Researcher: The target is peptidase S1 from an unclassified Pseudanabaena, possibly just one domain of it: MSFSSRQLGLLMATCLSMAVMHGLPVVSQNSSQNLLSPRFSPDPLIYNGVTSGSTPLSALAGAQTIKGRCQGFATDKPNHKIRLKEPFGFLSLKVFSGGDITLLVKGPDGIYCRDEPNPELSGAWPAGEYQVWVGSKSGDRTQYRLSISETRQ

The starting minibinder is: QRYFGYRENSPSYRVFQLFLDDYRRRNGEPPDDYRNFSDDFRRQYFRFIDDYRRRYGVPYIDA

The two are predicted to dock like this:
Amino acid sequence: MSFSSRQLGLLMATCLSMAVMHGLPVVSQNSSQNLLSPRFSPDPLIYNGVTSGSTPLSALAGAQTIKGRCQGFATDKPNHKIRLKEPFGFLSLKVFSGGDITLLVKGPDGIYCRDEPNPELSGAWPAGEYQVWVGSKSGDRTQYRLSISETRQ
Amino acid sequence: QRYFGYRENSPSYRVFQLFLDDYRRRNGEPPDDYRNFSDDFRRQYFRFIDDYRRRYGVPYIDA
Repeated sequence: MSFSSRQLGLLMATCLSMAVMHGLPVVSQNSSQNLLSPRFSPDPLIYNGVTSGSTPLSALAGAQTIKGRCQGFATDKPNHKIRLKEPFGFLSLKVFSGGDITLLVKGPDGIYCRDEPNPELSGAWPAGEYQVWVGSKSGDRTQYRLSISETRQ
Repeated sequence: QRYFGYRENSPSYRVFQLFLDDYRRRNGEPPDDYRNFSDDFRRQYFRFIDDYRRRYGVPYIDA
């Protein structure tokens, strides 16, 4: 004589664990974490990175004209985002590396690019959001330092 | 003296020199170091550059 009691399924506990999503809302970006005002400190402000990706930098402009020479490859997404709280009478973005680097900046007044060694973009910068790509002419992974200053570098 | 460190032959430096000439006519000698620029001085400066570049169709950033 054997009567086995009906097994209660354990599947509900597993499904409940998998159904609980602890994700925070991801709709807001924290680009304000890179918010700059004149007289920011430290100056220069340094961001380290490594180039990657196979997207031609020229393709990032779509139909827009690129100001300057722009050979190379990067990721689809910008490597850095910078928000200028106020206009800057002078700002310099320069990339230091041991390799062939291209600097592309998309901003409120257009798209700028430099592909000379240790490329620099400088001048007067309107307030707003700037998307920064750091690319490689060879497509190789190259370490770089992005340096942001209110003085020429 | 430090004026942001513009290169002497850059488009941005030429526009900045025009601003300094205009400022001198209206106000006397400008500050001689960018770290002494007041918020008002910086606003006047960018308004001048902005107006000049909009008027003549030149980019803000020297590329």

Modeller: None of these binders has been made or tested; all structures and binding effects are predictions.

Researcher: Round one is N36D+I61F. Binder loop residue Asn36 grazes target Arg39, while Ile61 packs against target Tyr112, Leu121, Ser122 and Trp125. Before I order it, is it predicted to hurt binding?

Modeller: Yes, predicted binding suffers, and the binder has no reliable placement. Phenylalanine may be too bulky for that largely hydrophobic patch, though Asp36 could also be responsible.

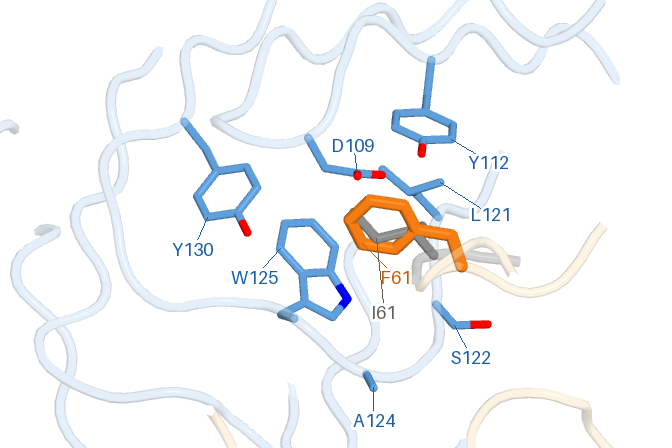
I61F near target Tyr112, Leu121 and Trp125, with the old side chain gray, the new one orange and target residues blue. The close-ups each come from a single predicted structure, whose polar contacts are dashed; the text follows the consensus of the predictions, so the two can differ.

Researcher: The binder's loop residue Asp62 makes a backbone-to-backbone hydrogen bond with target Ser122. Label D62M a predicted gain, loss or neutral.

Modeller: A large loss, leaving the binding mode uncertain. A backbone bond needs no particular side chain, so it doesn't explain this; perhaps the negative charge matters.

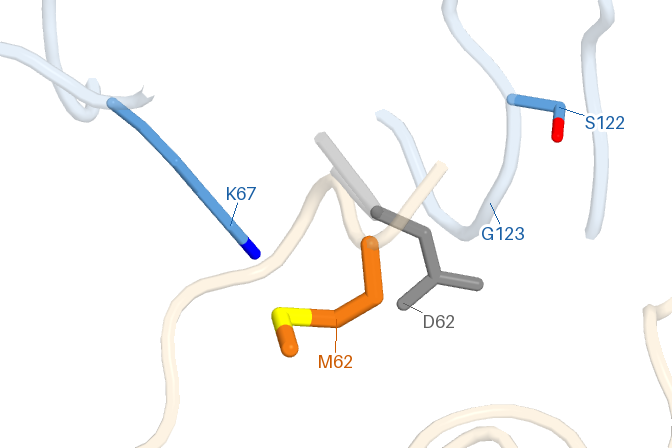
D62M beside target Lys67, Ser122 and Gly123.

Researcher: Ser12, in the binder's first helix, brushes target Gly123 and Ala124; Arg53, in the second, brushes Ala124. Claim: S12Y+R53F and the template, our best design so far, bind about equally in the model. True or false?

Modeller: False; the variant is predicted to bind far worse and finds no convincing position. One or both rings may crowd this stretch of the target.

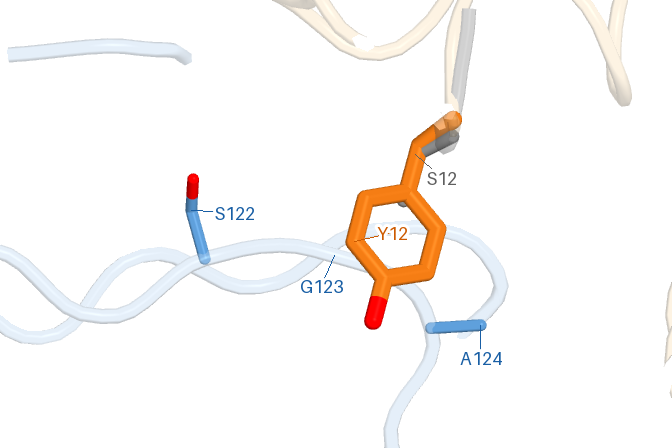
S12Y laid onto the template's pose, near target Ser122, Gly123 and Ala124.

Researcher: Binder loop residue Tyr60 rests against target Asp109 and Pro126 and pairs its backbone with Ala124. Does Y60N improve predicted affinity?

Modeller: No, it drops sharply, and the docking becomes unreliable. Asparagine probably cannot replace the broad ring lying against the proline.

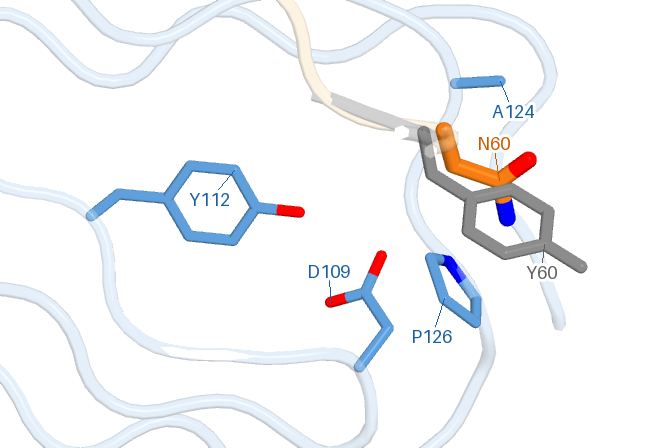
Y60N with target Asp109, Ala124 and Pro126.

Researcher: Say we engineer in D62E+A63L. Binder Asp62 bonds to target Ser122; the terminal Ala63 touches target Lys67 and hydrogen-bonds through its backbone to Arg114. Predicted gain, loss or no real change?

Modeller: No real change, so the template stays. Both bonds survive, and Leu63 adds packing on target Gly68 and Arg114 without evident benefit. Glutamate's tolerance fits a preference for an acid at 62.

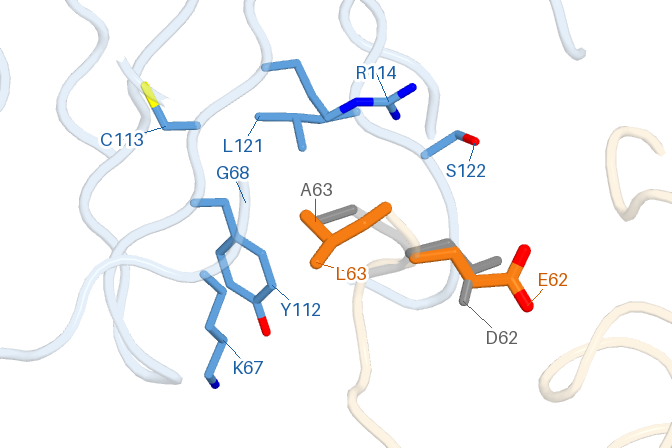
D62E+A63L near target Lys67, Arg114 and Ser122.

Researcher: Next is R7M+I61V. Binder loop residue Arg7 lies against target Arg152 despite their like charges, and Ile61 occupies the target's hydrophobic patch. Is this expected to hurt binding?

Modeller: Yes, badly, with no dependable pose. Removing repulsion ought to help, so valine may underfill the patch, but neither change is isolated.

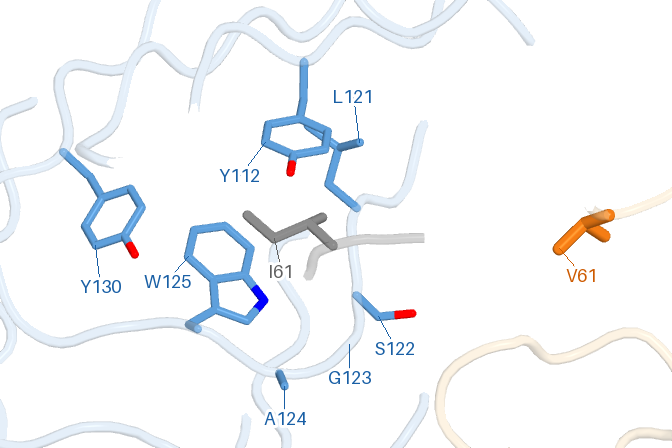
I61V laid onto the template's pose, among target Tyr112, Leu121 and Trp125.

Researcher: In the binder's loops, Gly5 grazes target Arg152, Arg7 leans on it, and Phe37 grazes target Arg39. How would you label G5D+R7Y+F37Y: predicted gain, loss or neutral?

Modeller: A large loss; the model cannot place it with confidence. The old contacts don't reveal which change is responsible.

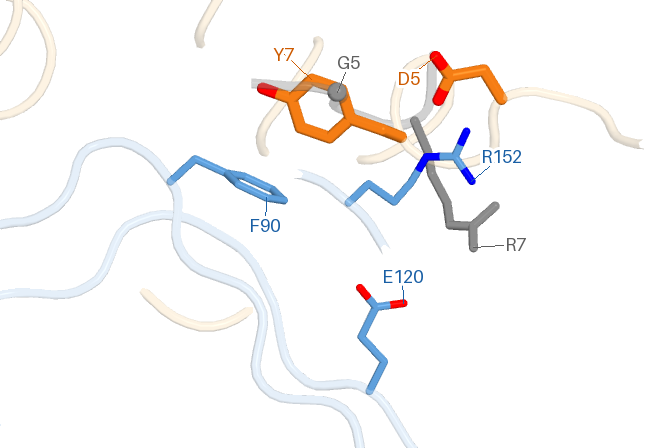
G5D and R7Y laid onto the template's pose, near target Phe90 and Arg152.

Researcher: Binder loop residue Pro59 contacts target Lys67 and Tyr112, and Ala63 contacts Lys67 and Arg114. True or false: P59K+A63M is predicted to match the template.

Modeller: False; it is predicted to bind far worse, in no clear orientation. Position 63 accepted leucine, so I suspect Lys59, which sacrifices proline's rigidity and brings positive charge near target Lys67.

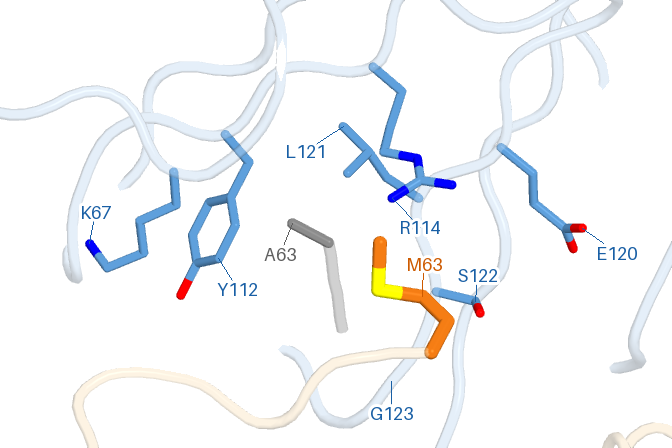
A63M laid onto the template's pose, near target Lys67 and Arg114.

Researcher: Y60M+I61L alters the binder's ring on target Pro126 and its neighbor in the hydrophobic patch. Does computed affinity improve?

Modeller: No, it drops. Met60 touches target Asp109 and Ala124 but loses Pro126 and the backbone bond. Leu61 keeps Tyr112, Leu121 and Trp125, trading Ser122 for Gly123. Hydrophobicity alone seems insufficient; shape probably matters too.

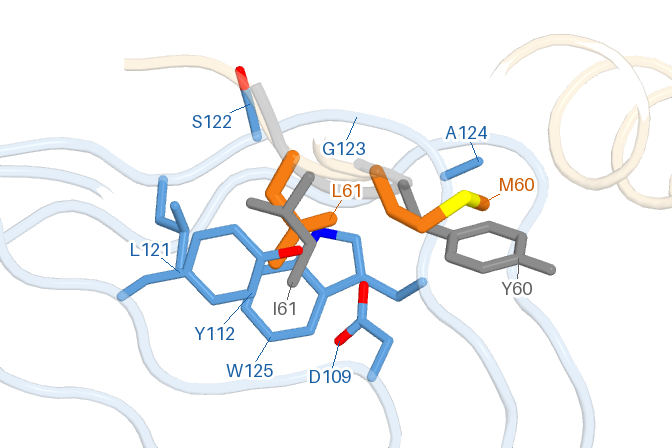
Y60M+I61L with target Asp109, Tyr112, Ala124 and Trp125.

Researcher: Suppose we make R42E+Y45R+D62L. On the binder's second helix, Arg42 touches target Pro38 near the like-charged Arg39, and Tyr45 covers target Gly89. Asp62 bonds to target Ser122. What is the prediction?

Modeller: A large loss, without a trustworthy pose. Losing the acid at 62 could suffice, as methionine suggests, so the helix changes cannot be judged separately.

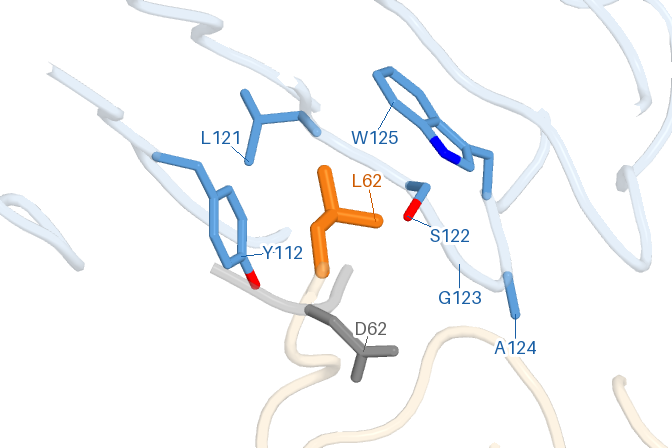
D62L near target Leu121, Ser122 and Gly123.

Researcher: Binder loop residue Phe4 sits against target Phe90. Before F4W goes on the order sheet, is it predicted to hurt binding?

Modeller: No, it helps in the model and becomes the template. Trp4 covers target Gly89 as well as Phe90, and that broader surface likely explains the gain. Binder Arg7 and Ile49 ease away from target Arg152 and Ala124, respectively.

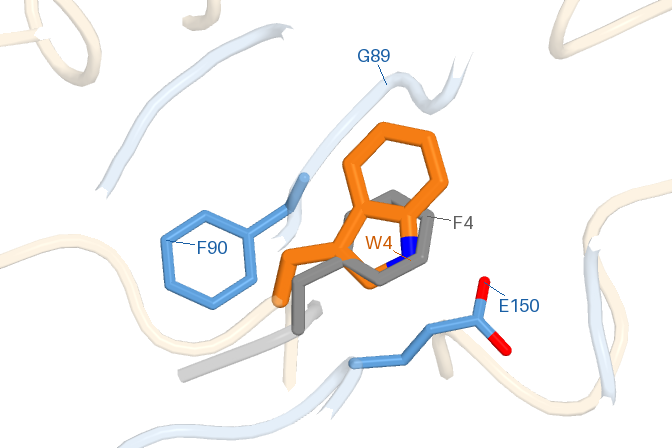
F4W beside target Gly89, Phe90 and Glu150.

Researcher: Binder Gly5 now skims target Phe90, Thr151 and Arg152, while Ile49, on the second helix, skims target Ala124. Label G5D+I49S a predicted gain, loss or neutral.

Modeller: A gain, and both changes carry forward. Asp5 packs against target Phe90 and Arg152, forming a salt bridge and hydrogen bonds with the arginine. Ser49 makes no lasting contact, and some binder contacts with target Arg39 and Thr151 disappear. The charge pairing is the likeliest cause, though not isolated; G5D's earlier loss may have come from its companion changes.

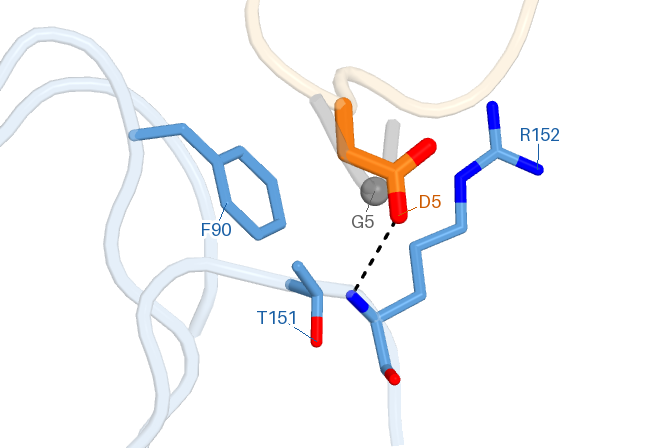
G5D with target Phe90, Thr151 and Arg152.

Researcher: Phe46, on the binder's second helix, lies across target Pro87, Phe88 and Gly89; Ile61 still fills its patch. Claim: F46Y+I61T and the template have similar predicted affinity.

Modeller: False; the variant's is far lower, and its placement is doubtful. Each change introduces a hydroxyl into nonpolar packing, where burying it may be costly.

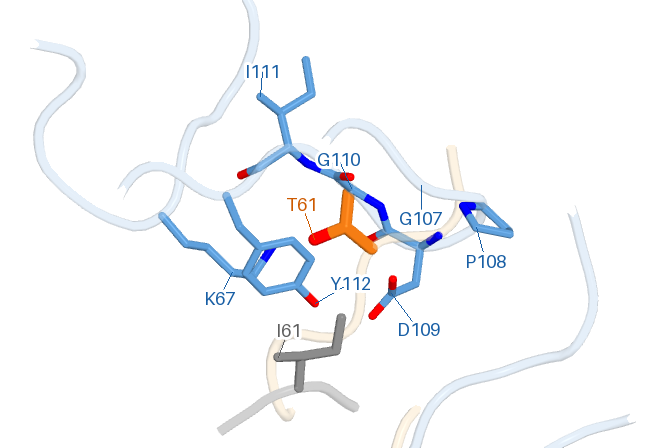
I61T laid onto the template's pose, near target Lys67, Asp109 and Tyr112.

Researcher: In the binder's loops, Arg7 now only brushes target Ser122 and Arg152, while Asn9 and Tyr34 have no lasting target contacts. Does R7A+N9D+Y34W improve predicted affinity?

Modeller: Yes, and it becomes the template. Trp34 reaches target Glu150, Ala7 grazes Arg152, and Asp9 stays clear. Elsewhere, binder Asp62 gains a salt bridge with target Arg114, and binder Arg42 a hydrogen bond to target Pro87's backbone. Added packing and less positive charge near Arg152 may both contribute.

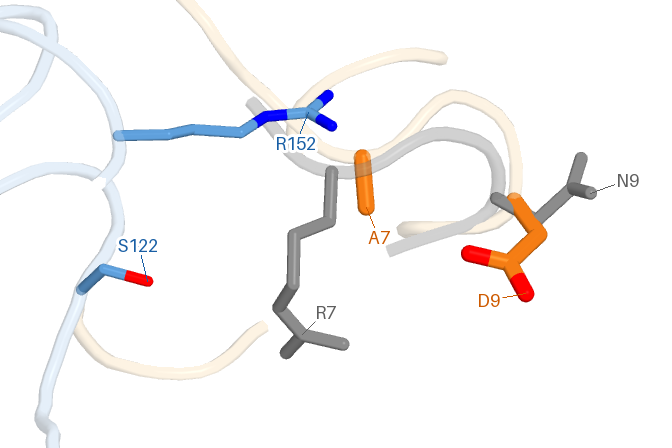
R7A and N9D with target Ser122 and Arg152.

Researcher: Say we introduce Y6D+A7N. Binder loop residue Tyr6 contacts target Gly89, Phe90, Gly123 and Ala124, with hydrogen bonds to Gly89 and Arg152; Ala7 grazes Arg152. Predicted gain, loss or no real change?

Modeller: A large loss. The binder shifts, with Asp6 only skimming target Arg152 and Asn7 resting against it. New contacts elsewhere don't compensate, probably because the tyrosine tied two target segments together.

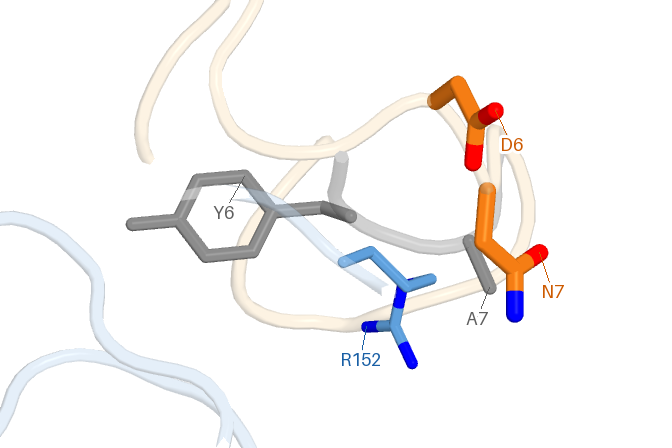
Y6D+A7N near target Arg152, with the old binder laid onto the new pose.

Researcher: Binder Ala7 lightly touches target Arg152, and Trp34 packs on target Glu150. Is A7G+W34Y expected to hurt binding?

Modeller: Yes, predicted binding suffers. Gly7 still grazes target Arg152, but Tyr34 loses Glu150 and only brushes Arg39 and Thr151. Binder Asp62's salt bridge and a backbone bond from Ile61 also vanish. The smaller ring, a floppier loop or both could be responsible.

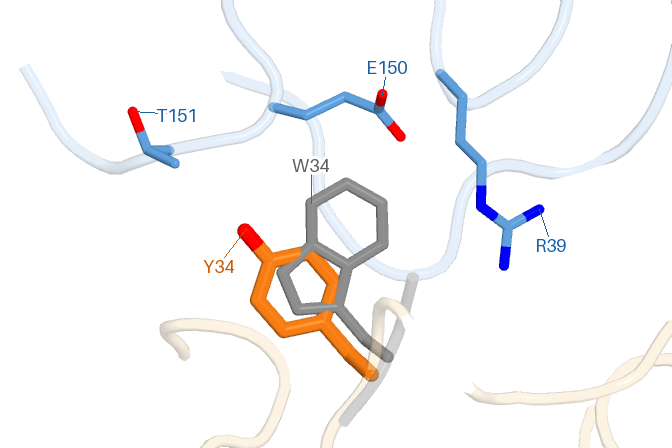
W34Y near target Arg39, Glu150 and Thr151.

Researcher: Which design comes out best?

Modeller: The one carrying F4W+G5D+R7A+N9D+Y34W+I49S, predicted to bind far better than the start, with a confidently modelled interface: QRYWDYAEDSPSYRVFQLFLDDYRRRNGEPPDDWRNFSDDFRRQYFRFSDDYRRRYGVPYIDA

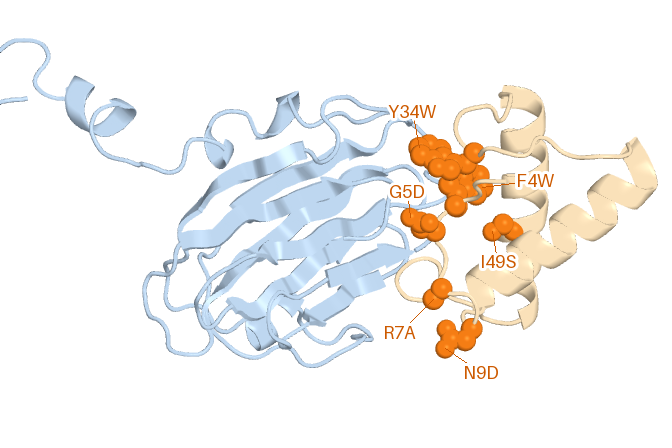
The final complex, with the target pale blue, the binder pale orange and the altered side chains as orange spheres.

Researcher: What does this target want from a binder?

Modeller: The predictions favor aromatic coverage of target Gly89 and Phe90 by binder Trp4 and Tyr6, with Phe46 on the same target loop. They favor acids at binder positions 5 and 62, facing target Arg152 and Arg114. The binder's tail does best with Tyr60 against target Pro126, Ile61 among target Tyr112, Leu121 and Trp125, and backbone bonds to target Ser122 and Ala124. Binder Trp34 on target Glu150, alanine at 7, and Arg42 pairing with target Glu86 complete the preferred arrangement.

They disfavor removing the rings at binder positions 6 and 60 or putting a hydrophobic residue at 62. Every variant replacing Ile61 also fares worse, although each includes another change. Only the preferences for Trp4, Tyr60 and Asp62 rest on single changes; the rest are inferred from combinations and contacts.